# Fitting a nanobody to a helical face of an ArsR/SmtB regulator

How do you grip a surface where small alanines and nonpolar leucines and valines are interspersed with glutamines and glutamates? A binder has to cover the greasy parts without burying polar groups that lack partners. That was the problem at this mostly helical site on an ArsR/SmtB family metalloregulator from Cobetia.

Target: MTPLQVFKCLAEDTRLTVVQLLAQMEELCVCEFIWLLEQRAMPISQPKVSRHLAQLRDAGLLTSQRRGQWVHYRLAPDLPAWCHQILATLCQANAREVSRWVAWLETMPNRPVRCC

Starting nanobody: QVQLVESGGGLVQAGGSLRLSCAASGSIFDFLAKGWYRQAPGKERELVAAINIAGSTKYADSVKGRFTISRDNAKNTVYLQMNSLKPEDTAVYYCNFGFWASIYGSSSPFAYWGKGTPVTVSS

The predicted pose of the binder on its target:
Amino acid sequence: MTPLQVFKCLAEDTRLTVVQLLAQMEELCVCEFIWLLEQRAMPISQPKVSRHLAQLRDAGLLTSQRRGQWVHYRLAPDLPAWCHQILATLCQANAREVSRWVAWLETMPNRPVRCC
Amino acid sequence: QVQLVESGGGLVQAGGSLRLSCAASGSIFDFLAKGWYRQAPGKERELVAAINIAGSTKYADSVKGRFTISRDNAKNTVYLQMNSLKPEDTAVYYCNFGFWASIYGSSSPFAYWGKGTPVTVSS
Repeated sequence: MTPLQVFKCLAEDTRLTVVQLLAQMEELCVCEFIWLLEQRAMPISQPKVSRHLAQLRDAGLLTSQRRGQWVHYRLAPDLPAWCHQILATLCQANAREVSRWVAWLETMPNRPVRCC
Repeated sequence: QVQLVESGGGLVQAGGSLRLSCAASGSIFDFLAKGWYRQAPGKERELVAAINIAGSTKYADSVKGRFTISRDNAKNTVYLQMNSLKPEDTAVYYCNFGFWASIYGSSSPFAYWGKGTPVTVSS
């Protein structure tokens, strides 16, 4: 994984939102991402969100695990230290927005139980 | 390098109260999730209380109603008010700042931990 691959992958609003959320929560599923993006007035179809998640996973930024009928995503546990520093700096710079997004997710109806 | 420093621990009689504080030394991110963990001798470290970046709190069942977590983001400080202390609350208490500070485990690749402050509750 090269810095260029990482920055190219993060140069998109949905993917950038996904990584910031996963930096603040252990794992999330597709329905949580869709619901949050709707709250942000950025509605998106499930196939399109899944395509973004696949791009992040294929770049090595995320891992996925099937749990029952849902696929859950988390930040890859083997991310290089410089990737962690980029994500930490990003979340700090965008902390108001990220904290608002986390608060919205906590109000999601029928939220999957093992998601924060 | 960031250091978290706990204070407020010590010896207290059962039924008593303590207030733990944890402050970051040096430059740290202002909007991290914060938590308190404890480890009794011979046991694994367990979550006691956490507060996420949105301000929502979570508590271990064993401390609900007795402990209160709070924070002061301007001072990069987290507190744990411990009331109605019991001998089973005896442990070393650790604060944690990070992306994840919750009962789901801190497998976050980016977290800061304190050195710990011992709390002993005598019967």

All structures and binding outcomes here were predicted, not measured. Numbering runs sequentially along each chain, without an antibody scheme, and every mutation was in the nanobody.

In the starting model, CDR1 lay against target A88 and Q92. CDR2 reached target Q24 and the stretch from S99 to E106, while CDR3 covered target residues from A23 to E26 and H84 to A88.

## Round 1: I to R at position 53, S to D at position 56

Judged against the starting design, this variant's predicted hold was looser. In CDR2, I53 had packed against target Q24, S99 and V102, and binder S56 had hydrogen-bonded to target E106. The variant could not be placed reliably. A charge beside valine, or an acid facing glutamate, may have been responsible.

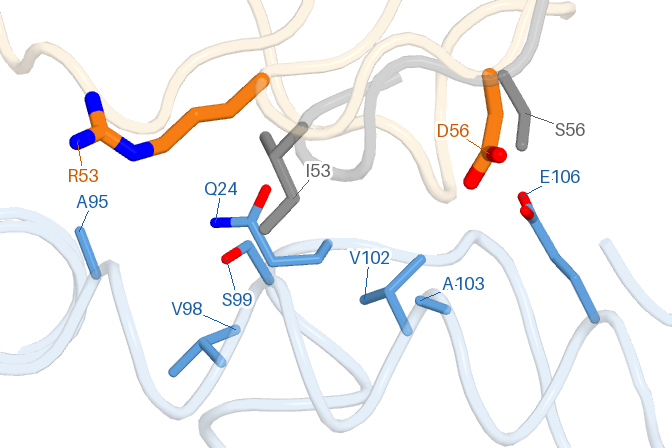
I to R at 53 and S to D at 56, overlaid on the earlier pose near target V102 and E106, with old side chains gray, new ones orange and target residues blue. Each close-up shows one of several predicted models, with close polar atoms joined by dashes; the text follows the consensus of the predictions, so the two can differ.

## Round 2: I to P at position 53

It seemed from the prediction that this variant bound less strongly than the start. No dependable pose emerged. Proline probably lacked isoleucine's reach toward the target, and its ring may have distorted CDR2.

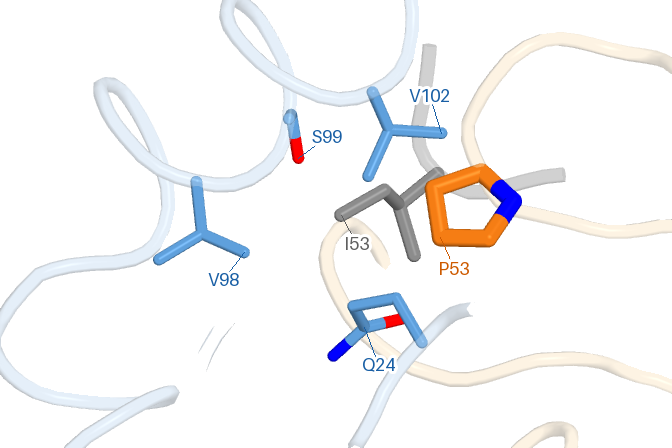
I to P at 53, near target Q24, S99 and V102.

## Round 3: I to P at position 53, Y to H at position 104, F to V at position 110

The prediction flagged a possible affinity loss. In CDR3, Y104 had rested on target E26, and binder F110 on target A88. The new contacts were uncertain, and since the proline had already hurt alone, neither smaller CDR3 residue could be blamed.

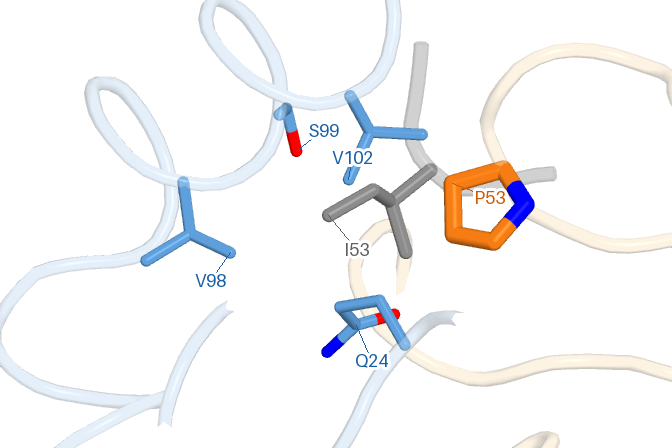
I to P at 53, beside target Q24, V98 and V102.

## Round 4: I to L at position 53, Y to Q at position 104, G to D at position 105, S to H at position 107

Against the start, the modelled hold was looser. Binder G105 and S107 had made no lasting contact, and the variant gave no trustworthy pose. Leucine kept position 53 nonpolar, so its different branching may have mattered, but so might the CDR3 mutations.

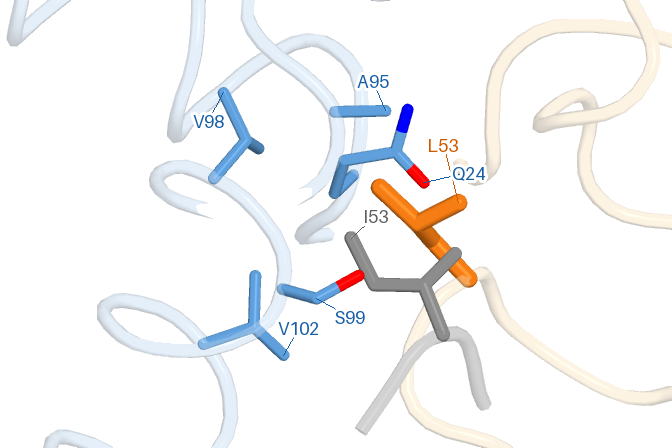
I to L at 53, near target Q24, S99 and V102.

## Round 5: N to R at position 52

This variant seemed to bind less strongly than the start in the prediction. Binder N52 had hydrogen-bonded to target E106. Arginine could in principle pair with that acid, but no reliable pose appeared, perhaps because it was too long for the space.

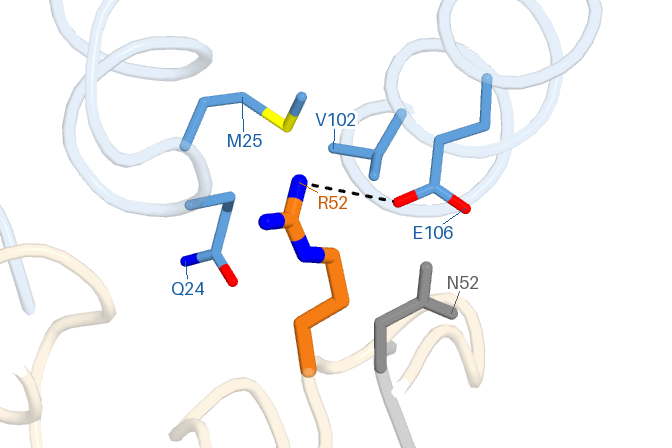
N to R at 52, near target Q24 and E106.

## Round 6: S to F at position 102

The calculation flagged a possible affinity gain. Serine at this CDR3 position had made no steady contact, whereas phenylalanine packed against target L75 and H84, plausibly burying more nonpolar surface. Binder A101 also gained packing and a backbone hydrogen bond with target A23, although binder W100 left target E26. This became the best design so far.

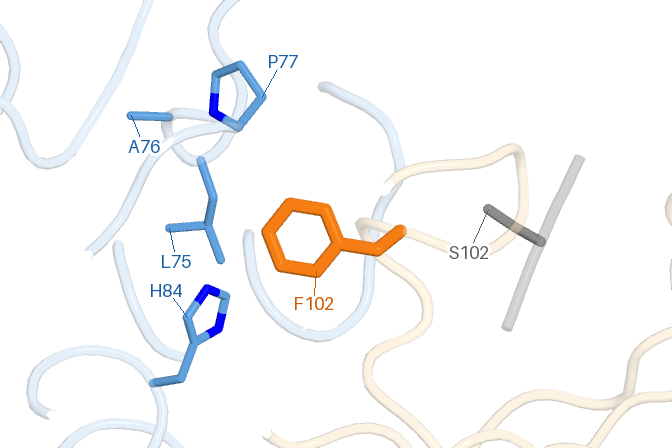
S to F at 102, near target L75 and H84, with the old binder overlaid on the new pose.

## Round 7: S to H at position 27, D to W at position 30

Judged against the round 6 design, the predicted hold was looser. In CDR1, position 27 had no steady contact either way. Binder D30 had hydrogen-bonded to target Q92, while tryptophan only grazed target A95, apparently a poor exchange.

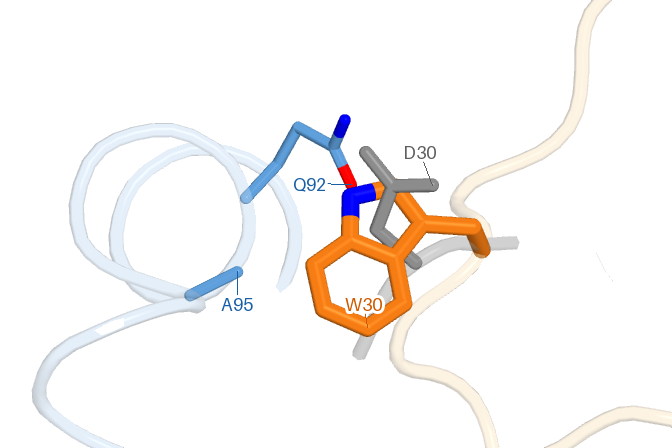
D to W at 30, near target Q92 and A95.

## Round 8: F to T at position 29, F to L at position 31, I to T at position 53, F to H at position 110

Predicted binding seemed far weaker than for the best design so far. Binder F29 had only brushed the target, but F31 had covered target A88, C91 and Q92, and binder I53 and F110 had also packed. No credible pose remained, possibly because so much nonpolar surface went at once.

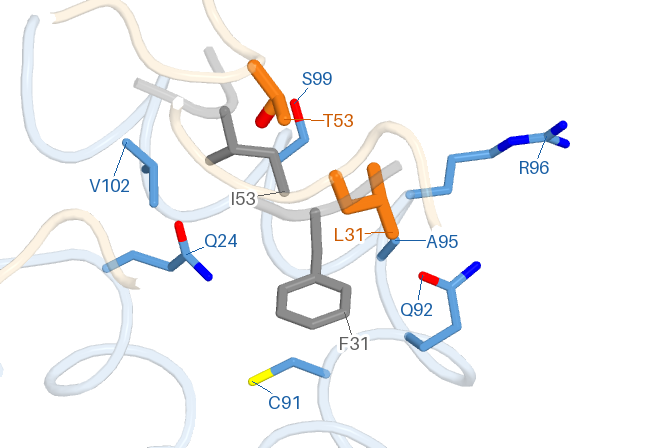
F to L at 31 and I to T at 53, overlaid on the earlier pose near target Q24, Q92 and S99.

## Round 9: D to S at position 30, F to Y at position 110

This pair was flagged as possibly neutral for predicted affinity. Serine preserved hydrogen bonding to target Q92, and tyrosine packed against target H84 and Q85 instead of A88. These looked like even trades, and neither was carried forward.

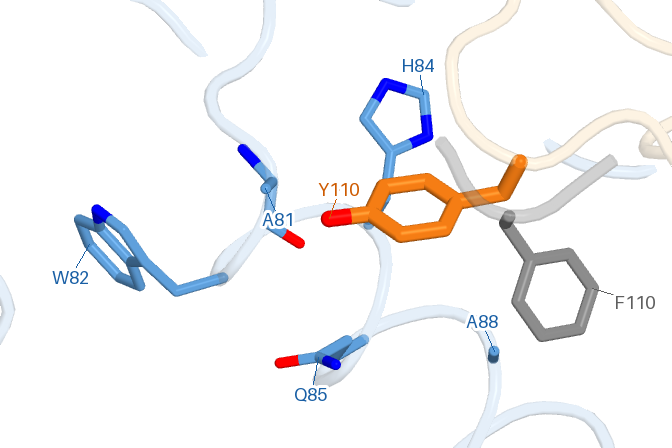
F to Y at 110, near target H84, Q85 and A88.

## Round 10: F to Y at position 31, G to D at position 55, F to L at position 102, S to D at position 107

Against the round 6 design, the computed hold was far looser. Two packing phenylalanines changed, including the one on target L75 and H84, while two positions without steady contacts became acidic. With no reliable pose, the cause stayed unresolved.

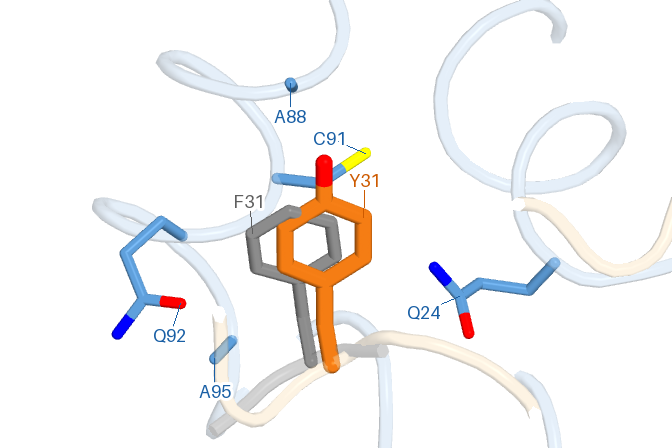
F to Y at 31, near target A88, C91 and Q92.

## Round 11: I to N at position 28, A to V at position 33, I to P at position 103

It seemed from the model that this variant bound more strongly than the best design so far. In CDR1, valine reached target Q24, where alanine had made no steady contact. Position 28 still skimmed target Q92, and position 103 lost a faint contact with target E26.

The pose shifted. Binder I53 and W100 gained hydrogen bonds to target Q24, while CDR2 lost its bonds to target S99 and E106. Better engagement of Q24 may explain the gain, though no mutation was isolated. All three were kept.

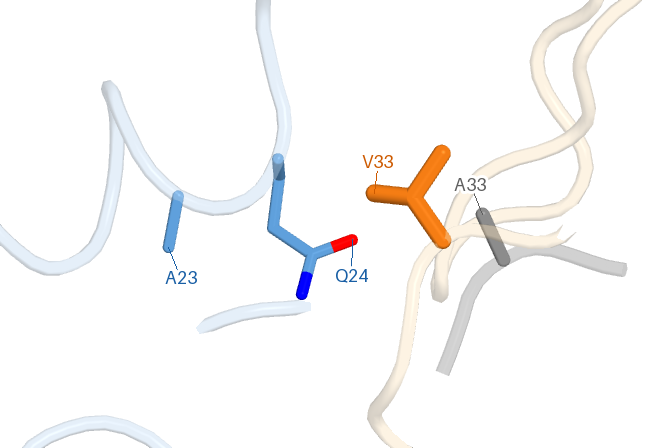
A to V at 33, near target A23 and Q24.

## Round 12: F to H at position 31, I to N at position 53, K to R at position 58

The prediction flagged a possible large affinity loss. Binder F31 and I53 had packed along the target from A88 to S99, and binder K58 had formed a salt bridge with target E26. The variant's placement was uncertain. Arginine kept the charge, so the two more polar replacements were likelier culprits.

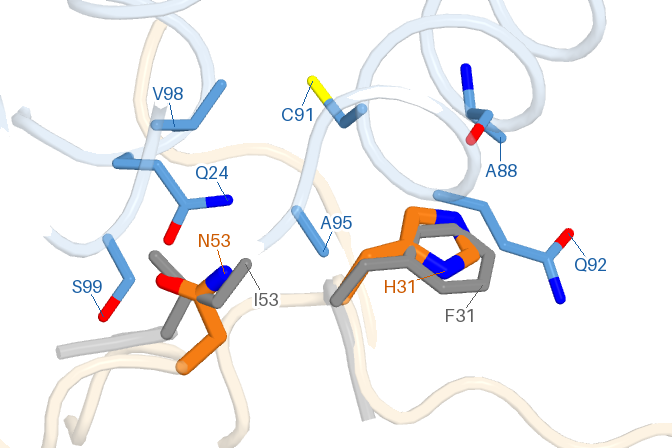
F to H at 31 and I to N at 53, overlaid on the earlier pose near target Q24, C91 and V98.

## Round 13: W to F at position 100, A to I at position 101

Judged against the round 11 design, the predicted hold was firmer. Phenylalanine kept tryptophan's packing on target Q24, M25 and E26, and a backbone hydrogen bond with target A23 replaced the bond to Q24. Alanine had contacted only target L75, while isoleucine added A23, H84 and L87, probably filling that patch better. Both were carried forward.

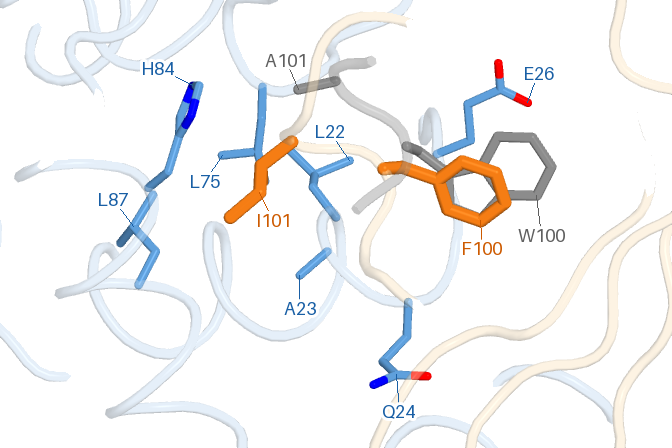
W to F at 100 and A to I at 101, near target A23, L75 and H84.

## Round 14: A to G at position 111

This variant seemed, by prediction, to bind far less strongly than the round 13 design. Neither residue made steady target contact. Elsewhere, binder F102 lost target H84, binder P109 lost target Q85, and binder F110 moved from target A88 to H84. That suggested an indirect effect on the shape of this version of CDR3.

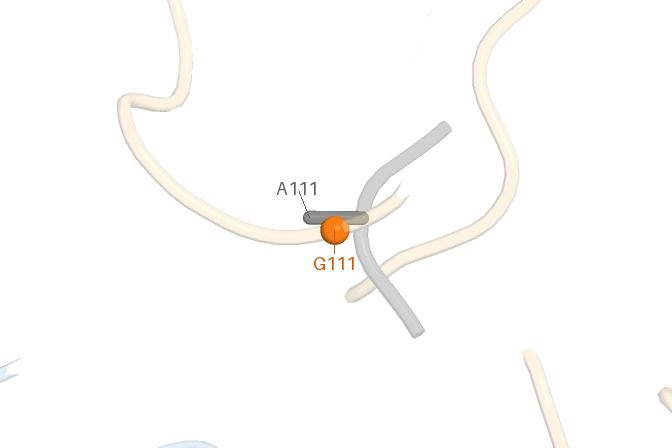
A to G at 111, with no target residue close enough to draw.

## Round 15: F to L at position 99, F to G at position 100, P to G at position 109, A to G at position 111

The calculation flagged a possible affinity gain. In a shifted pose, leucine kept target A23 and A88, lost C91, and added H84 and L87. Binder G100 gave up packing but retained its backbone bond to target A23. Position 109 traded packing on target Q85 for a backbone bond with target P77.

All four were kept, including the glycine that had hurt alone. Perhaps the added flexibility paid off only when its neighbours also let the loop rearrange.

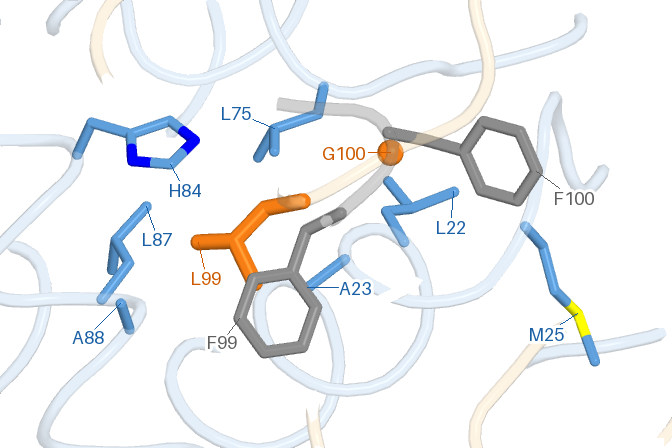
F to L at 99 and F to G at 100, near target A23, H84 and L87.

## Round 16: L to F at position 99, I to A at position 101, S to D at position 107

Against the round 15 design, the modelled hold was far looser. Phenylalanine still packed well but lacked leucine's backbone bond to target H84. Binder I101 had by now covered target M25 and E26, whereas alanine merely brushed Q24. Position 107 had no steady contact either way, and binder K58 lost its salt bridge. Since F99 had served in earlier designs, the losses around target E26 were a plausible cause.

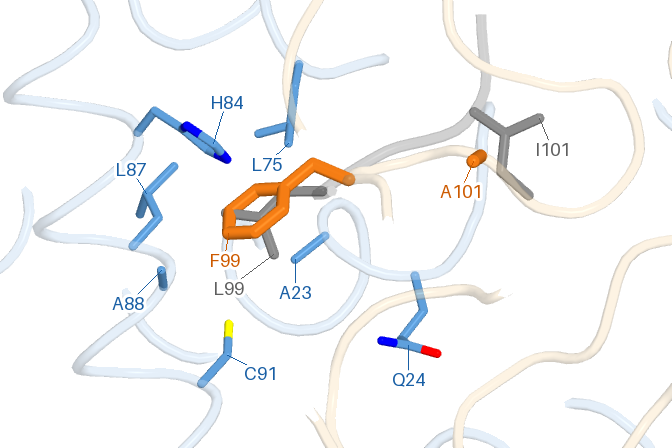
L to F at 99 and I to A at 101, near target Q24, H84 and L87.

## Round 17: N to S at position 52

Predicted binding seemed weaker than for the round 15 design. Asparagine had packed against target Q24 and hydrogen-bonded to its backbone. Serine only grazed target Q24 and V102, and was probably too short to keep that bond.

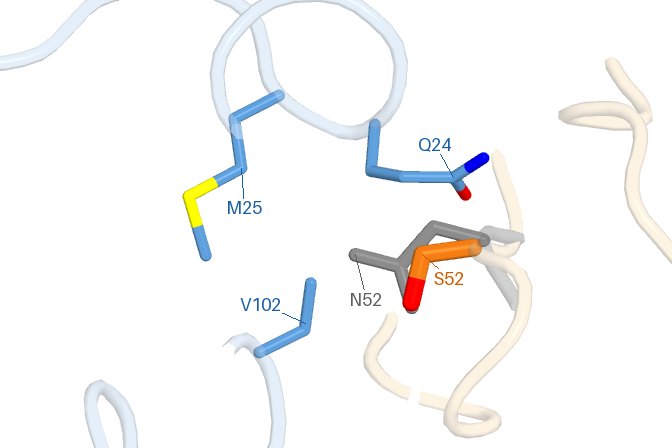
N to S at 52, near target Q24 and V102.

## What the target wants from a binder

The round 15 design was the overall best, with far better predicted binding than the start. It carried the mutations from rounds 6, 11, 13 and 15.

Final nanobody: QVQLVESGGGLVQAGGSLRLSCAASGSNFDFLVKGWYRQAPGKERELVAAINIAGSTKYADSVKGRFTISRDNAKNTVYLQMNSLKPEDTAVYYCNFGLGIFPYGSSSGFGYWGKGTPVTVSS

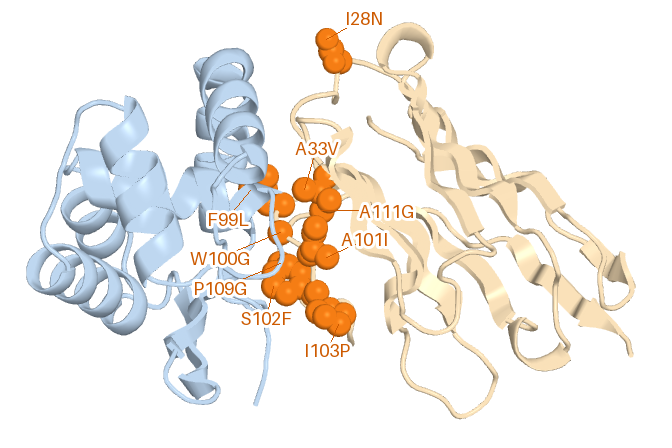
The final complex, with the target pale blue, the binder pale orange and side chains that differ from the start as orange spheres.

The predictions favored nonpolar side chains along the helices: binder F31 on target A88, C91 and Q92, binder I53 on target A95, V98 and S99, and binder L99 on target A23, H84 and L87. At the loops, they favored aromatic binder F102 on target L75 to P77, and binder I101 on target M25 and E26.

Polar pairing completed the fit. Binder N52 and the backbones of F31 and I53 bonded to target Q24, and positively charged binder K58 paired with target E26. The CDR3 backbone bonded to target A23, P77 and H84.

The predictions argued against arginine or serine at binder position 52 and proline at 53. Every other variant that replaced F31 or I53 also fared worse, though always with accompanying mutations. Glycine at 111 was disfavored alone yet tolerated in a remodelled CDR3, so such loop mutations are best judged together.